# Designing a nanobody against FlhD

The target is the flagellar transcriptional regulator FlhD of Cupriavidus necator.

Target sequence: MESSEVLQEIREVNLAYLLLAQRLVRENQVEAMFRLGVSKEIADILAKLTSAQLVKLAASNMVLCRFRFDDHALLSTLTHTAKSHDMQQIHAAILLARQPVESLN

Starting nanobody, numbered sequentially along the chain: EVQLVESGGGLVQPGGSLTLSCAASGFTFSSYWMAWYRQAPGKKRELVAYIETSGTASYMKSVKGRFTISRDNAKNSVYLQMNSLRAEDTAVYYCAAKKRHSVTEYWGQGTLVTVSS

Folding the sequences together gives this model.
């Protein structure tokens, strides 16, 4: 984590994340707050930041996005079934955990 | 087994009121943010309102002041009180549950609300 190349890659990921977060907040603040898990105060600030301010925030040694797989069992399904022929089942389990039920066209 | 079961949908006149309910089971309800989404024919599903574990509620602009989301952790239920209903509120309403920092999200099957004369 100490090389300048890794730090530069972290900054690039952070900038892409912040630009996406800002676009989401500007397009639909309440849904962005729900999806990002951020307060209204933070969403208001994000919406107002300039590109230069976003670049400054992205310049962190920490990855700003949160790793949201908080259930070890879900990730373990990938390793246990990776040798099985059930790759379609793995995709379905991951997709069902993240996507709403598609009941309308 | 996780279940979210919506009820309370129906036909209502413009200016009327309706209360939607969502009964939850199969997870620790008090640890989840609860939400109502809606989808009108030919439109994308949109978030209407959500309520955090703390009871703090947030609303889309077009329903703020008319709709109230609430939760009752003792009954594992979330509610949407809809007042001053308009034709554009016609949609299938879906209950959803999510932990703040998790990709896991649960959905109900929906309840239809029709606002028409």

All structures and binding effects here are predicted by computation, and none is measured in a laboratory.

## Leucine at 33, tyrosine at 105

What happens when the binder takes leucine in place of Trp33 in CDR1 and tyrosine in place of Glu105 in CDR3?

Predicted affinity decreases relative to the template, the best design so far, which for now is the starting nanobody. A large ring and a negative charge are gone, but neither design docks reliably, so contacts cannot say why.

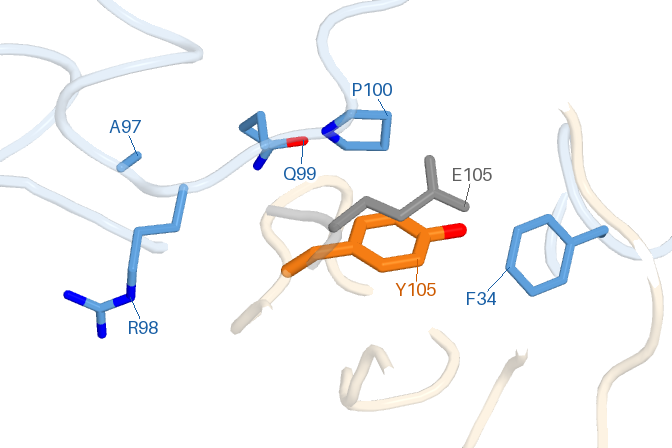
Tyrosine (new, orange) in place of Glu105 (old, gray), with target Phe34, Gln99 and Pro100 in blue. Throughout, dashed lines are the polar contacts of just the one model drawn; a bond that most other predictions lack is treated as absent in the text.

## Methionine at 59, tyrosine at 98

What about methionine in place of Tyr59 in CDR2 and tyrosine in place of Lys98 in CDR3?

The pair is disfavored by the calculation. One loop loses a ring and the other trades a positive charge for one, with no dependable pose to interpret.

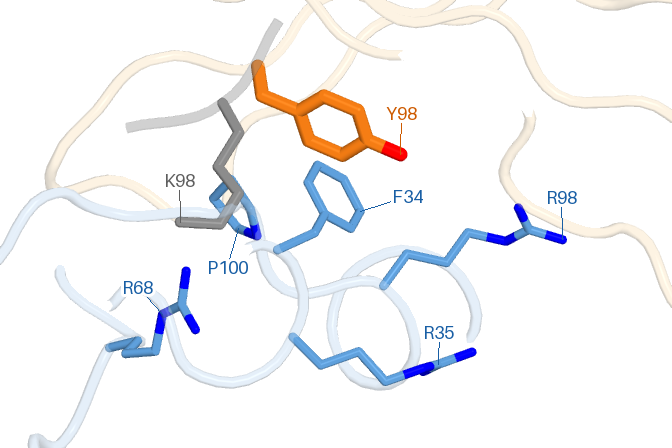
Tyrosine in place of Lys98, with target Phe34, Arg35 and Arg68.

## Phenylalanine at 59, arginine at 104

How does the binder fare with phenylalanine in place of Tyr59 and arginine in place of CDR3's Thr104?

Predicted affinity is about the same, so the template stays. Removing a hydroxyl and adding a positive charge leaves the binder's placement uncertain.

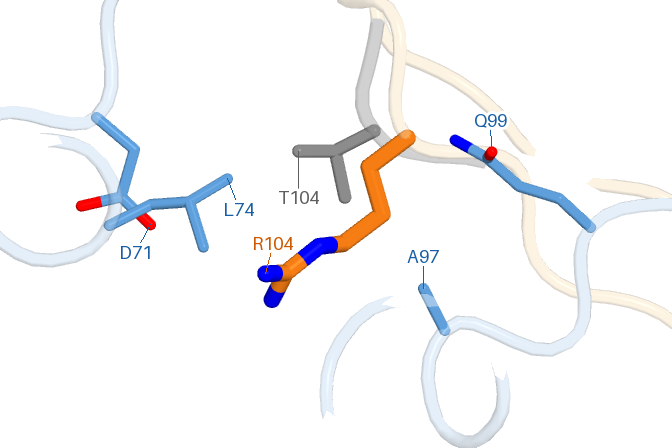
Arginine in place of Thr104, with target Asp71, Leu74 and Gln99.

## Glutamate at 50, aspartate at 103

What do two acids do, glutamate in place of Tyr50 in CDR2 and aspartate in place of Val103 in CDR3?

The calculation disfavors them. Carboxylates are costly to bury, but without a trustworthy pose that explanation is only a guess.

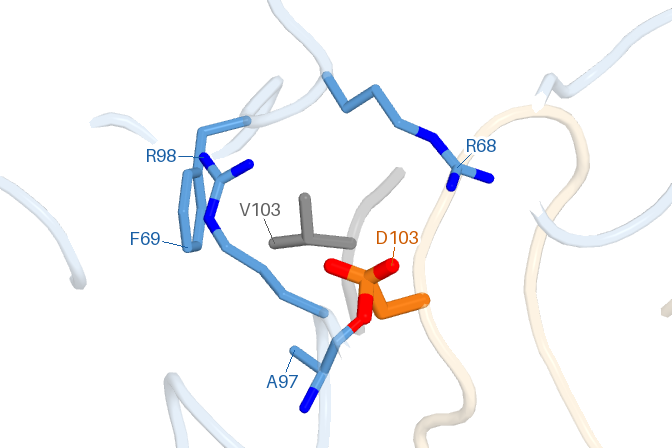
Aspartate in place of Val103, with target Arg68 and Phe69.

## Glutamine at 101, glutamate at 103

Within CDR3, what follows from glutamine in place of His101 and glutamate in place of Val103?

Predicted affinity hardly moves, and neither mutation is kept. The loop is more acidic, and the binder still finds no settled position.

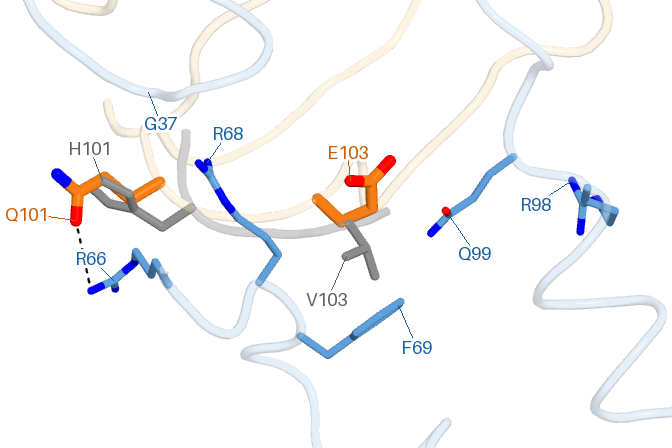
Glutamine in place of His101 and glutamate in place of Val103, with target Gly37, Arg66 and Arg68.

## Aspartate at 101, tryptophan at 103

And with aspartate in place of His101 and tryptophan in place of Val103?

Predicted affinity decreases. Charge and bulk arrive together, and the docking is too uncertain to implicate either.

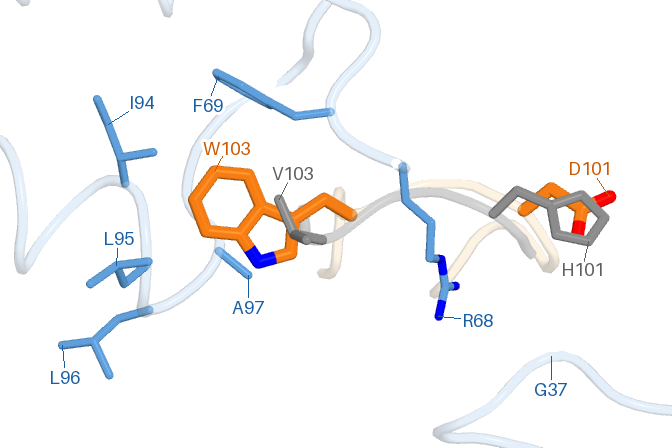
Aspartate in place of His101 and tryptophan in place of Val103, with target Gly37, Arg68 and Phe69.

## Valine at 98, isoleucine at 105

What comes of valine in place of Lys98 and isoleucine in place of Glu105?

This design is disfavored by the calculation. Exchanging two CDR3 charges for branched hydrocarbons yields no reliable pose, and the starting nanobody remains the template.

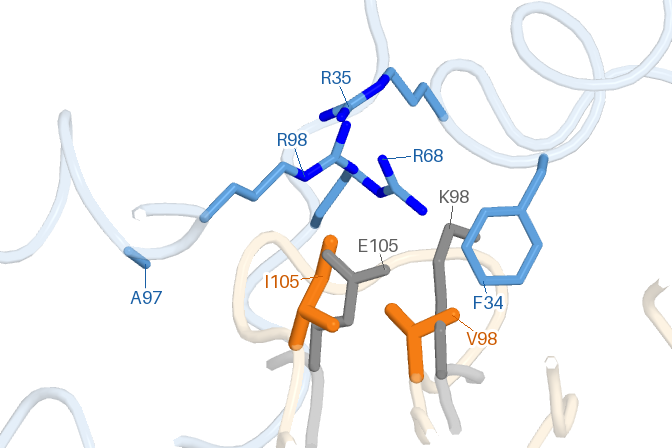
Valine in place of Lys98 and isoleucine in place of Glu105, with target Phe34, Arg35 and Arg68.

## Phenylalanine at 101

What does phenylalanine in place of His101 do alone?

Predicted affinity increases, and this design becomes the template. A credible pose now emerges, with binder Phe101 resting against target Gly37 and Arg66. Glycine leaves its backbone accessible and arginine offers a long, flat-ended side chain, so a nonpolar ring plausibly suits this spot better than polar histidine.

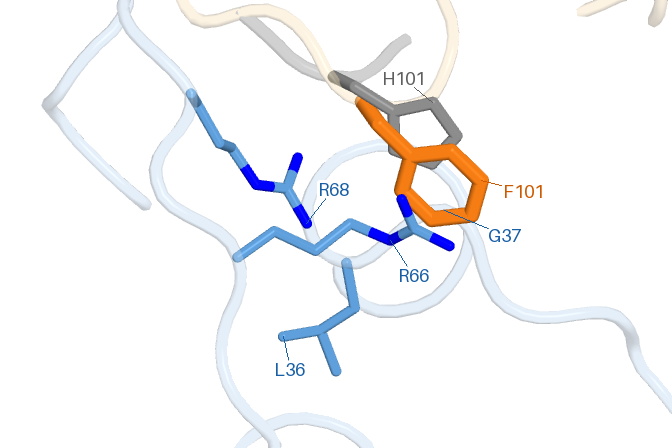
Phenylalanine in place of His101, with target Gly37, Arg66 and Arg68.

## Leucine at 50, tyrosine at 105

How does this template respond to leucine in place of Tyr50 and tyrosine in place of Glu105?

The modelled interface improves greatly, and both mutations are carried forward. Leu50 lies against target Val30, Met33 and Phe34, the same hydrophobic helix face that Tyr50 covers. Position 105 gives up a salt bridge to target Arg35, while its new ring meets target Phe34, Gln99 and Pro100 and the residue hydrogen-bonds to target Glu102.

The pose also shifts. Binder Trp33 leaves target Phe34 and gains Ser39, and binder Glu52 now touches that serine and hydrogen-bonds to the backbone of target Lys40. Broader packing may outweigh the lost salt bridge, though neither mutation can be credited alone.

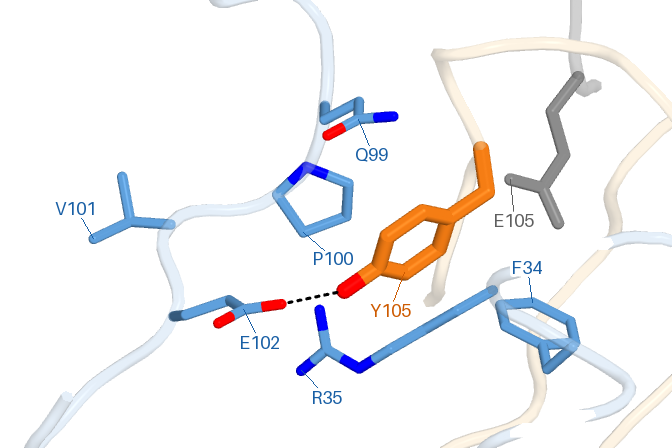
Tyrosine in place of Glu105, with target Phe34, Arg35, Gln99, Pro100 and Glu102.

## Glutamate at 100, histidine at 101

What if CDR3 carries glutamate in place of Arg100 and histidine in place of Phe101?

The modelled interface deteriorates. Arg100 sits against target Gly37 and hydrogen-bonds to its backbone, whereas Glu100, whose carboxylate cannot donate such a bond, only grazes that loop. His101 forms hydrogen bonds with target Gly37, Arg66 and Arg68, but binder Trp33 loses target Gly37, and binder Lys98 loses its bond to the backbone of target Phe34. New polar contacts apparently do not repay these losses.

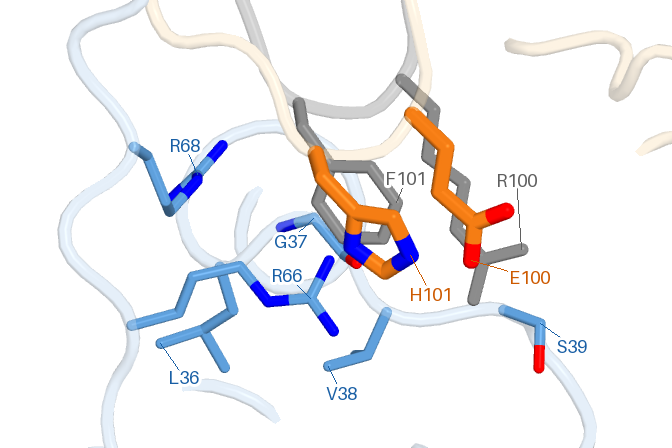
Glutamate in place of Arg100 and histidine in place of Phe101, with target Gly37, Arg66 and Arg68.

## Tyrosine at 52, tryptophan at 98

What do two aromatics bring, tyrosine in place of CDR2's Glu52 and tryptophan in place of Lys98?

Predicted affinity decreases sharply, and the pose becomes unreliable. In the template, Glu52 and Lys98 hydrogen-bond to the target backbone at Lys40 and Phe34, respectively. Bulky rings probably cannot reproduce those bonds, and removing Lys98's charge from beside the like charge of target Arg68 does not rescue the pair.

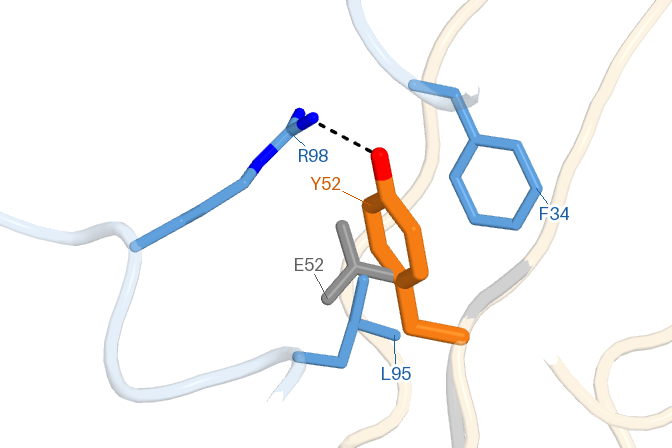
Tyrosine in place of Glu52, with the old binder overlaid on the new pose and target Phe34, Leu95 and Arg98 drawn.

## Glycine at 98, aspartate at 101

Where do glycine in place of Lys98 and aspartate in place of Phe101 lead?

They are strongly disfavored by the calculation, and no dependable pose remains. Gone are the lysine side chain against target Phe34 and the ring against target Gly37 and Arg66. An acid might seem suited to the nearby arginines, but the lost packing may matter more.

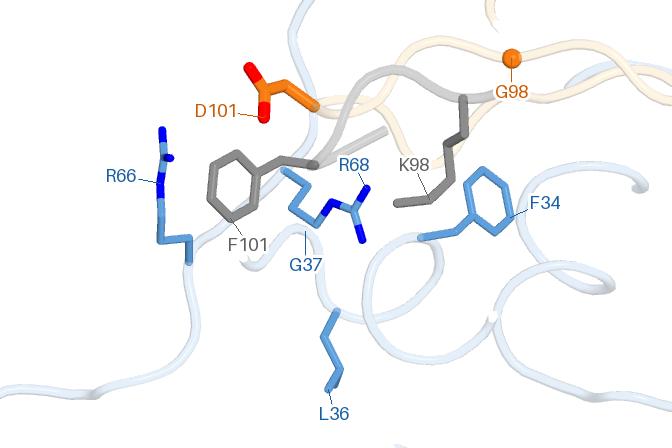
Glycine in place of Lys98 and aspartate in place of Phe101, with target Phe34, Gly37 and Arg66.

## Tyrosine at 50, phenylalanine at 105

What is the effect of tyrosine in place of Leu50 and phenylalanine in place of Tyr105?

Predicted affinity decreases steeply, and the docking turns uncertain. Position 50 regains a bulky ring where leucine meets the target helix, and position 105 loses the hydroxyl available to target Glu102. Since Tyr50 is compatible with a pose in an earlier template, the contacts do not fully explain so large a drop.

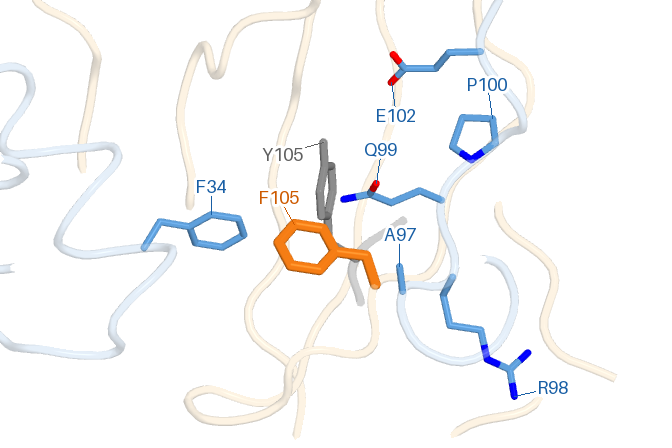
Phenylalanine in place of Tyr105, with target Phe34, Pro100 and Glu102.

## Phenylalanine at 58

How does phenylalanine in place of Ser58 in CDR2 turn out?

The calculation strongly disfavors it, and the binder loses its defined placement. Little Ser58 fits against target Met33. A phenyl ring may be hard to accommodate there despite the hydrophobic neighbor, though no reliable structure confirms this.

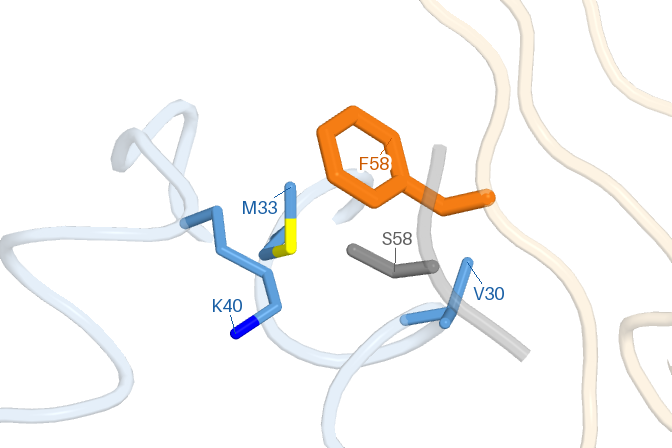
Phenylalanine in place of Ser58, with target Val30, Met33 and Lys40.

## Leucine at 105

What happens with leucine in place of Tyr105?

Predicted affinity is essentially unchanged, and the template keeps tyrosine. Leucine retains target Phe34 while dropping the contacts with target Gln99, Pro100 and Glu102. Elsewhere, binder Trp33 gains target Phe34 and binder Trp107 gains target Ser103. This suggests that covering Phe34 matters more here than tyrosine's hydrogen bond, although the new contacts may compensate.

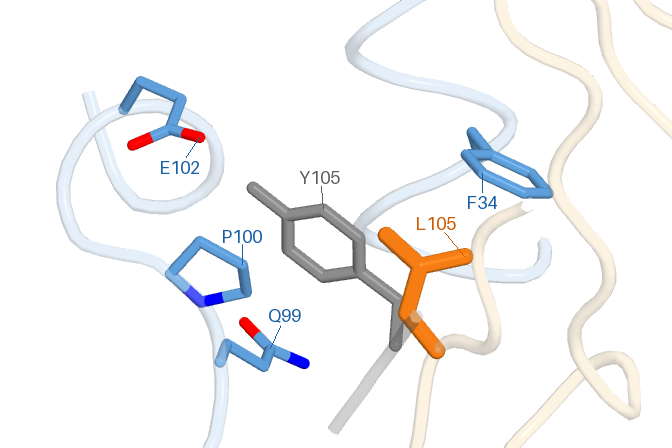
Leucine in place of Tyr105, with target Phe34, Gln99, Pro100 and Glu102.

## Glycine at 102, proline at 103

What do glycine in place of Ser102 and proline in place of Val103 do in CDR3?

The modelled interface improves slightly, making this the template. Gly102 only brushes target Arg68, as serine does, and Pro103 keeps valine's contacts with target Arg68 and Phe69. Flexible glycine beside rigid proline may therefore act through loop shape.

Elsewhere, binder Trp33 trades target Ser39 for Phe34, and the binder's framework Tyr37 gains a hydrogen bond to target Glu31. Binder Thr56 loses target Lys40, and binder Tyr105 loses its bond to target Glu102.

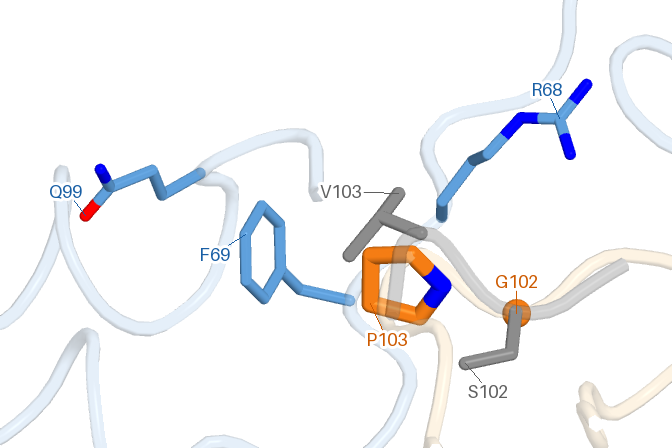
Glycine in place of Ser102 and proline in place of Val103, with target Arg68 and Phe69.

## Valine at 103, phenylalanine at 105

What about valine in place of Pro103 together with phenylalanine in place of Tyr105?

The modelled interface deteriorates. Val103 holds target Arg68 but misses Phe69, while Phe105 keeps target Phe34 and adds Arg35. Losing Phe69 or proline's rigidity could be responsible, but the missing tyrosine hydroxyl cannot be ruled out.

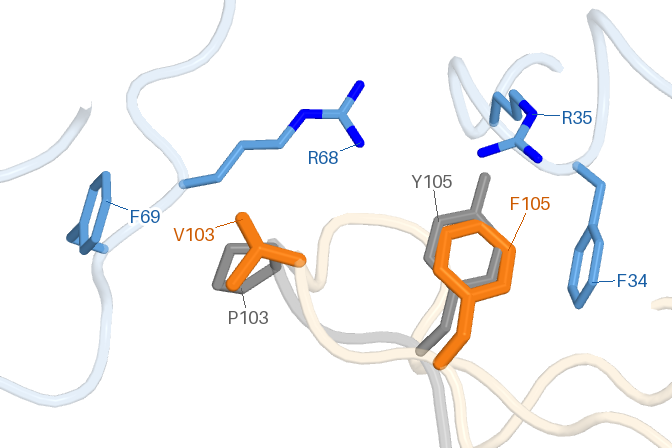
Valine in place of Pro103 and phenylalanine in place of Tyr105, with target Phe34, Arg35, Arg68 and Phe69.

## Histidine at 58, leucine at 99

How do histidine in place of Ser58 and leucine in place of CDR3's Lys99 fare?

Predicted affinity stays about level, and the template stands. His58 touches target Val30 and Met33 just as serine does, and position 99 has no lasting target contact either way. Binder Lys98 and Tyr105 gain target Arg35, perhaps offsetting losses such as binder Tyr37's bond to target Glu31. In this setting, position 58 can accept a smaller, polar ring.

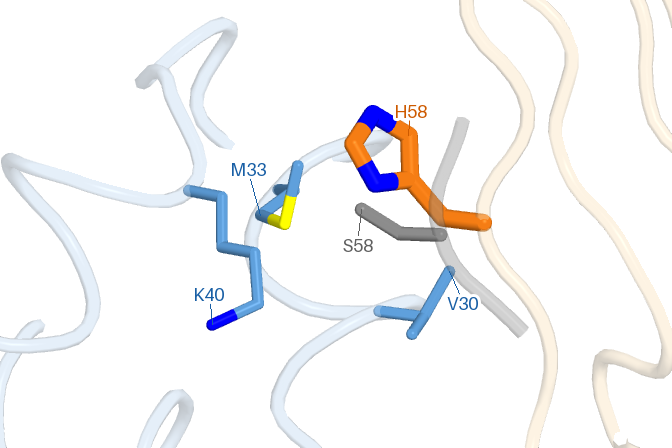
Histidine in place of Ser58, with target Val30, Met33 and Lys40.

## What FlhD wants from a binder

The best design overall carries Leu50, Phe101, Gly102, Pro103 and Tyr105. Its predicted affinity is far above that of the start, though its modelled interface is only moderately certain.

Final sequence: EVQLVESGGGLVQPGGSLTLSCAASGFTFSSYWMAWYRQAPGKKRELVALIETSGTASYMKSVKGRFTISRDNAKNSVYLQMNSLRAEDTAVYYCAAKKRFGPTYYWGQGTLVTVSS

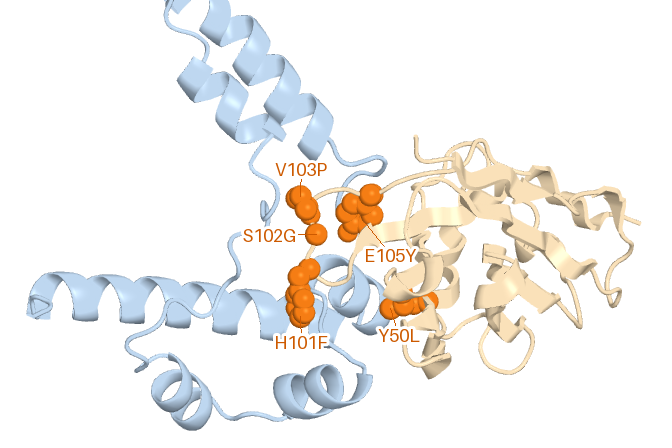
The whole final complex, with the target pale blue, the binder pale orange and the mutated side chains as orange spheres.

The predictions favor hydrophobic cover for the target helix bearing Val30, Met33 and especially Phe34, which is surrounded by binder Trp33, Ala35, Tyr37, Leu47, Leu50, Lys98 and Tyr105. Leu50 and Tyr105 are favored as a pair, and leucine serves about equally at 105.

In CDR3, they favor a nonpolar ring at 101 against target Gly37 and Arg66, the only gain traced to a single mutation. Gly102 with Pro103 adds a little, the proline meeting target Arg68 and Phe69. They also favor keeping binder Glu52, Lys98 and Arg100, polar residues that hydrogen-bond to the target backbone.

The calculation argues against phenylalanine at 58 and, on the evidence of paired mutations only, against acids at 50, 100 or 101, phenylalanine at 105, and replacing Trp33, Glu52 or Lys98.